The target was a bacterial DUF5615 domain-containing protein.

Target sequence: MARLLVDMNLSSEWITLLQAAGHQAVHWSEVGDPRAPDTDLMRWALNNGYAIFTHDLDFGTMLALSGAHGPSVLQVRCLNVLPDAIGPLVLSLLMTYAAEIDQGALVVADERRERVRILPLNRQG

Starting nanobody, numbered sequentially: QVQLVESGGGLVQAEGSLRLSCLVSGDTSNFLAIGWYRQAPGKQREFVARINNLGGTYYADSVRGRFTISKDNSKKTLYLQMGSLQPEDTAVYYCRLLLPTTYWGQGTQVTVSS

All structures and changes in binding were computed predictions, and none was checked by experiment.

## Step 1: L98N

Binder Leu98, in CDR3, rested against target Val26 on a strand. With L98N, the design ranked worse, so the starting sequence remained the reference. The variant could not be placed reliably on the target. Losing a nonpolar contact may have mattered in this background.

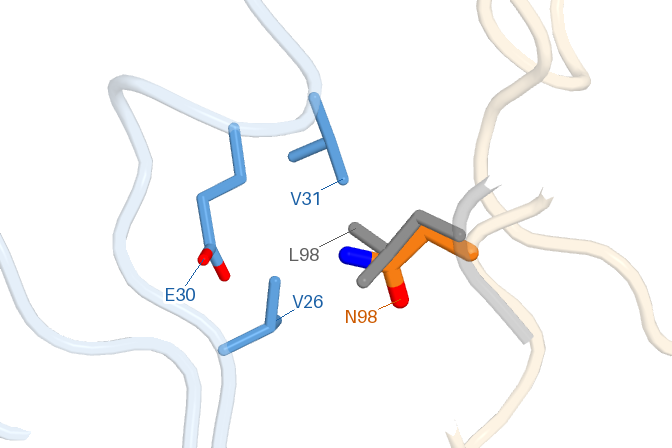
L98N with target Val26, Glu30 and Val31, showing the old side chain in gray, the new one in orange and the target's residues in blue. Throughout, dashed lines are the polar contacts of just the one model drawn; some don't hold up in repeat predictions, and the text doesn't count them.

## Step 2: A33L

A33L enlarged a CDR1 residue that lay against target Val31. The predicted loss was large, and alanine stayed. No dependable binding pose emerged, possibly because leucine needed more room than Val31 left.

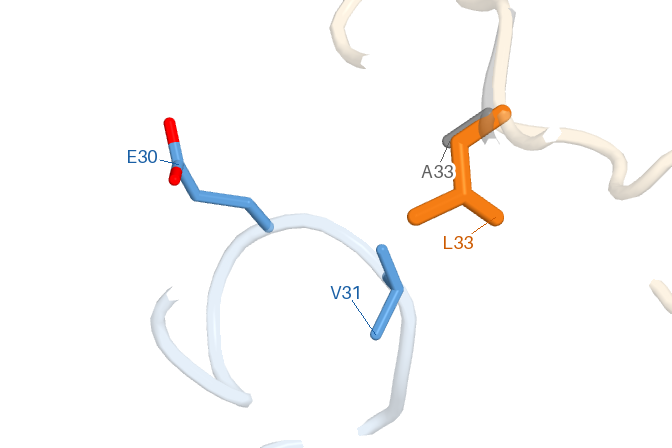
A33L overlaid on the reference pose, with target Glu30 and Val31.

## Step 3: L98R

L98R replaced the leucine touching target Val26 with a long, positively charged residue. The modelled interface improved, and this design became the reference. Arg98 kept the Val26 contact, hydrogen-bonded to target Gln19 and the Ala25 backbone, and formed a salt bridge with Glu30. Its hydrocarbon stem probably stood in for leucine while its tip reached polar partners.

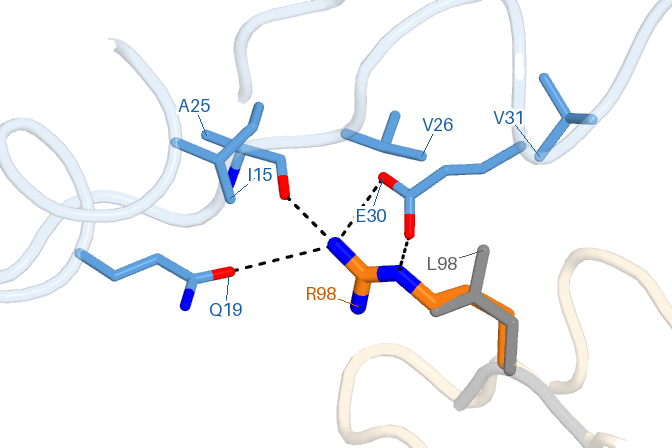
L98R with target Ile15, Gln19, Ala25, Val26, Glu30 and Val31.

## Step 4: N52F

In CDR2, Asn52 touched target Val31 and hydrogen-bonded to its backbone. N52F ranked far worse and was dropped. The variant's position on the target was uncertain. Phenylalanine cannot make a side-chain hydrogen bond, and its ring may also have crowded the site.

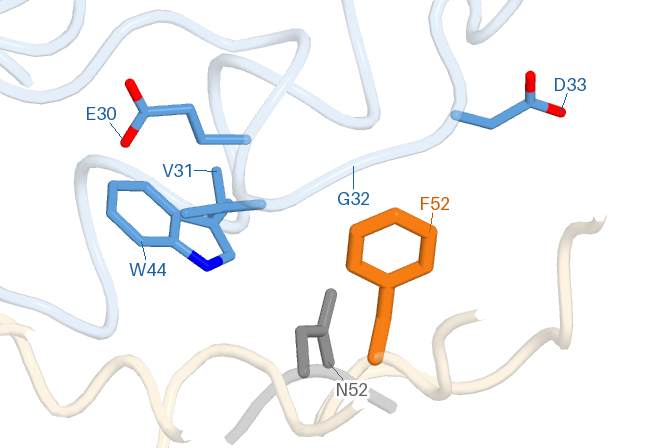
N52F with target Glu30, Val31, Gly32, Asp33 and Trp44.

## Step 5: R50L

R50L removed a CDR2 arginine that hydrogen-bonded to the target backbone at Ser29, Glu30 and Gly32 and leaned on Glu30 and Val31. The result was a large predicted gain, and the substitution was carried forward. Leu50 simply sat against Val31. Burying a charge there may have cost more than the hydrogen bonds repaid, whereas leucine sheds water easily and suits a valine neighbour.

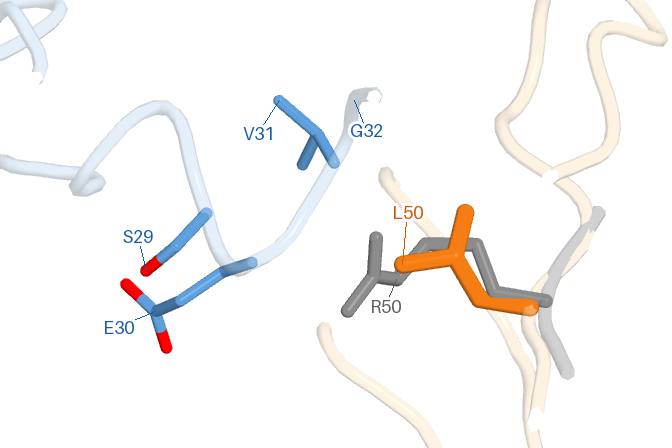
R50L with target Ser29, Glu30, Val31 and Gly32.

## Step 6: N53Q

Asn53 of CDR2 hydrogen-bonded to Trp44 and Asn48 on a target helix, and N53Q lengthened it by one carbon. The modelled interface deteriorated sharply, leaving the reference unchanged. No convincing complex was obtained. Since glutamine carries the same amide, the hydrogen bonds probably depended on asparagine's exact reach.

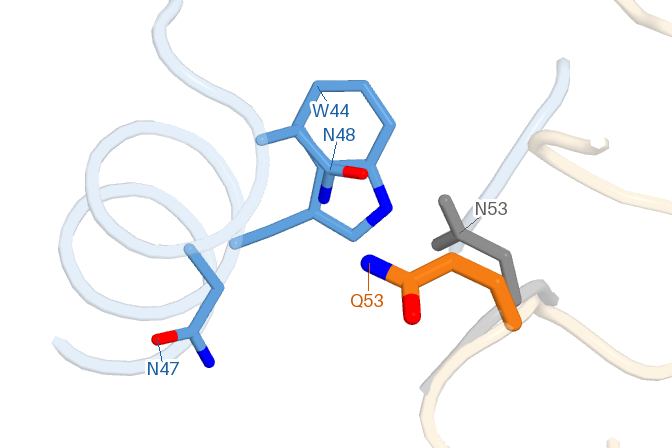
N53Q with target Trp44, Asn47 and Asn48.

## Step 7: L54I

L54I moved the branch point of a CDR2 side chain that touched target Trp44 and Asn47. It ranked about the same and was not adopted. Ile54 kept both contacts and added target Arg43. Elsewhere, binder Asn52 reached target Trp44, while binder Tyr58 met target Trp28 and hydrogen-bonded to Asp40. The extra contacts brought no clear benefit, suggesting that either aliphatic residue covered this helix adequately.

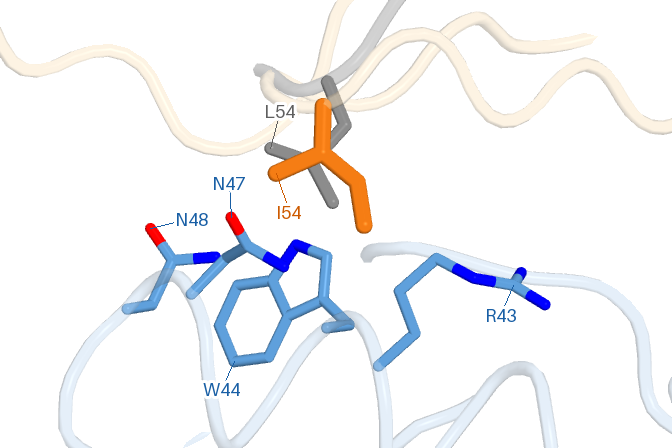
L54I with target Arg43, Trp44, Asn47 and Asn48.

## Step 8: Y58G

Tyr58 in CDR2 lay along the target loop at Gly32, Asp33 and Pro34, and Y58G removed its side chain. The predicted effect was positive, giving a new reference.

Gly58 only grazed Asp33, but binder Phe47 now met target Pro34, and binder Leu50 met Gly32. Binder Asn52 shifted its packing from target Val31 to Trp44. Removing the ring may have let the loop settle closer to the nanobody.

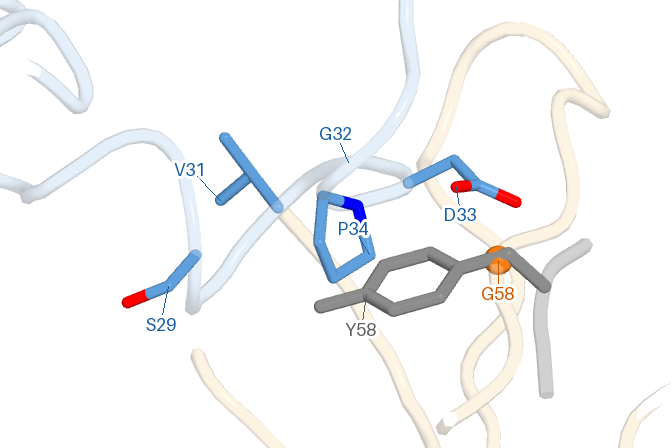
Y58G with target Ser29, Val31, Gly32, Asp33 and Pro34.

## Step 9: L32P

L32P put proline into CDR1, where leucine had contacted target Trp44. It was expected to hurt badly and was discarded. Pro32 touched target Val31 and Trp44, and binder Leu99 reached Val26, but binder Arg98 lost its hydrogen bond to the Ala25 backbone. Proline's rigid backbone may have reshaped CDR1 and disturbed the neighbouring CDR3.

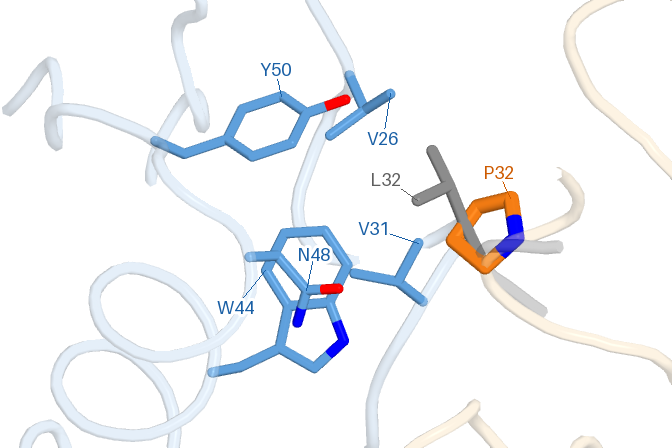
L32P with target Val26, Val31, Trp44, Asn48 and Tyr50.

## Step 10: A33Y

A33Y exchanged the binder methyl group facing target Val31 for an aromatic side chain. This design ranked far worse than the reference and was set aside. It had no trustworthy pose. Together with A33L, the result suggested room for only a small residue.

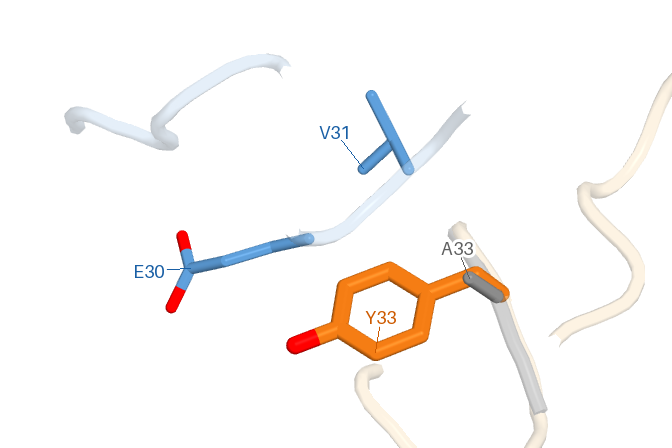
A33Y overlaid on the reference pose, with target Glu30 and Val31.

## Step 11: L54F

In the reference, binder Leu54 now touched target Arg43, Trp44 and Asn47. L54F produced a predicted loss, so leucine was retained. Phe54 kept only the Asn47 contact. A flat ring apparently fitted this helix surface less well than a branched aliphatic chain.

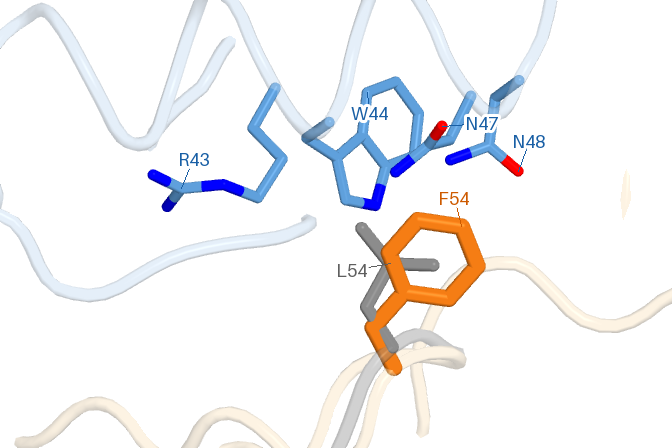
L54F with target Arg43, Trp44, Asn47 and Asn48.

## Step 12: Y59L

Y59L altered a CDR2 residue whose backbone hydrogen-bonded to target Asp33. The predicted effect was neutral, and the reference kept tyrosine. Leu59 made the same bond, probably because a main-chain interaction depends little on the side chain.

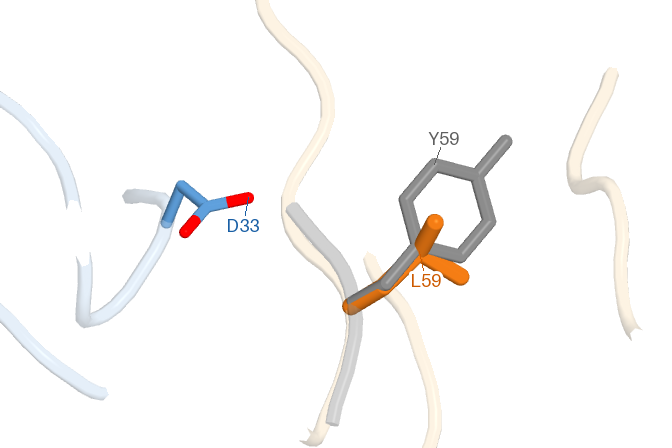
Y59L with target Asp33.

## Step 13: L50Y

Binder Leu50 nestled against target Glu30, Val31 and Gly32. With L50Y, the modelled interface deteriorated greatly, and the substitution was rejected. The variant found no well-defined placement. Tyrosine was probably too broad and rigid for a site so near the target backbone.

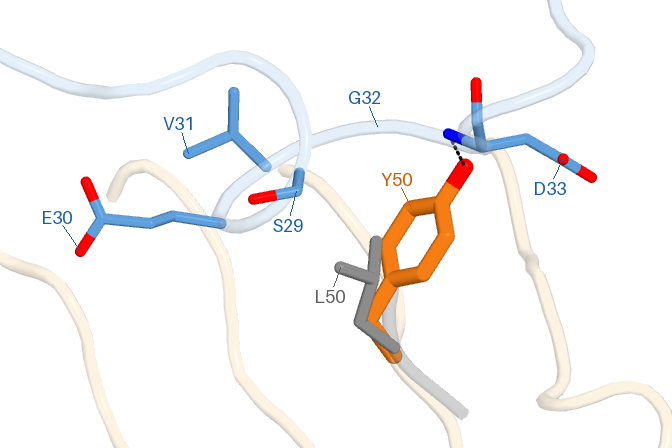
L50Y with target Ser29, Glu30, Val31, Gly32 and Asp33.

## Step 14: N52V

N52V replaced the binder asparagine that hydrogen-bonded to the target Val31 backbone and touched Trp44. The predicted effect was strongly negative, and Asn52 stayed. The complex was too uncertain to assign contacts. Valine is close to asparagine in size, which pointed to the missing hydrogen bond more than to bulk.

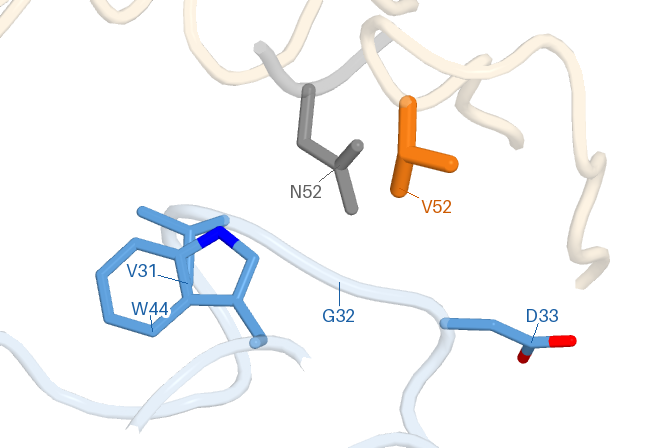
N52V with target Val31, Gly32, Asp33 and Trp44.

## Step 15: N52R

N52R put a long, charged hydrogen-bond donor in place of the same asparagine, between target Val31 and Trp44. A large predicted loss left the reference as it was. Again, no reliable pose was found. The ability to donate hydrogen bonds seemed insufficient without a short, neutral side chain.

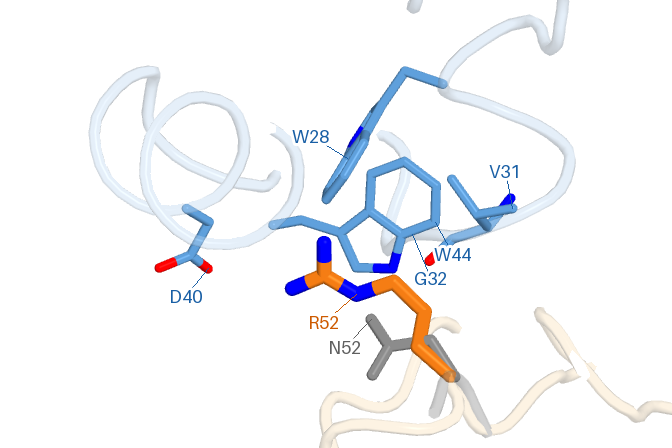
N52R overlaid on the reference pose, with target Trp28, Val31, Gly32, Asp40 and Trp44.

## Step 16: R98S

R98S shortened the CDR3 arginine that hydrogen-bonded to the target Ala25 backbone and lay against Glu30 in a salt bridge. The ranking was essentially unchanged, and Arg98 was kept. Ser98 made no consistent contact with the target, so the contacts did not explain the result. The substitutions adopted since step 3 may have made this position less important.

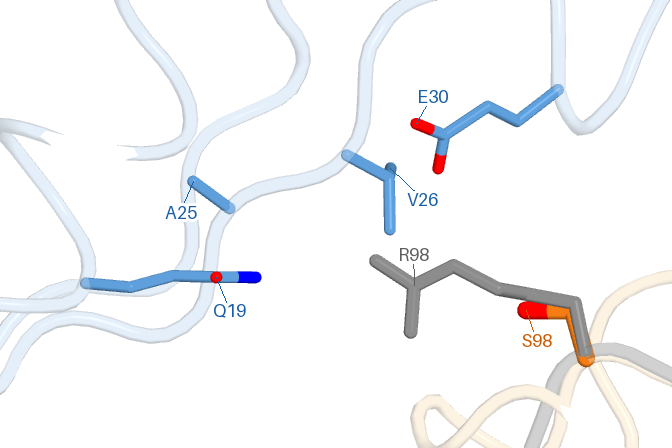
R98S with target Gln19, Ala25, Val26 and Glu30.

## The resulting design

The best design combined L98R, R50L and Y58G, and ranked far better than the start.

Final sequence: QVQLVESGGGLVQAEGSLRLSCLVSGDTSNFLAIGWYRQAPGKQREFVALINNLGGTGYADSVRGRFTISKDNSKKTLYLQMGSLQPEDTAVYYCRLRLPTTYWGQGTQVTVSS

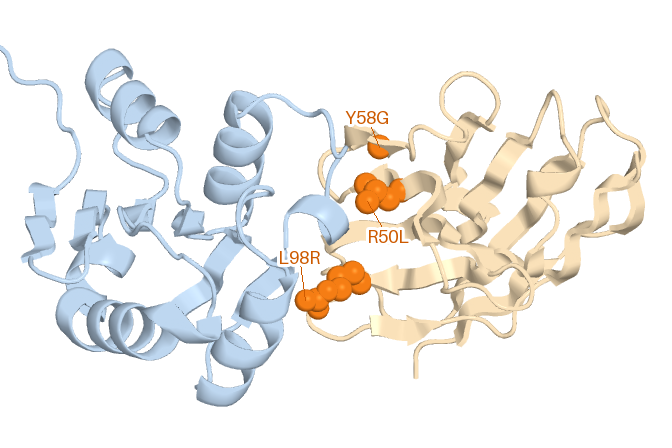
The whole final complex, with the target in pale blue, the binder in pale orange and the side chains that differ from the start as orange spheres.

## What the predictions favored

The modelled interface centred on target Val31 and Trp44. Around Val31, the predictions favored a tiny residue at binder position 33 and a medium aliphatic one at 50, where leucine far outranked arginine and tyrosine. They favored short amides at 52 and 53, with Asn52 bonding to the Val31 backbone and Asn53 to target Trp44 and Asn48. Binder Leu32 and either leucine or isoleucine at 54 supplied nonpolar cover for Trp44.

Beside the target loop, glycine was preferred to tyrosine at binder position 58, while 59 contributed through its backbone and tolerated leucine. Binder Asp61, Arg64 and Arg96 formed salt bridges with target Arg35, Asp33 and Glu30, respectively, but were never varied. Arginine at 98 was expected to help in the starting design, although serine later did about as well.

The predictions argued against bulk at binder position 33, aromatic rings at 50 or 54, proline at 32 and, in the starting background, asparagine at 98. Every replacement tried for Asn52 or Asn53 brought a large predicted loss.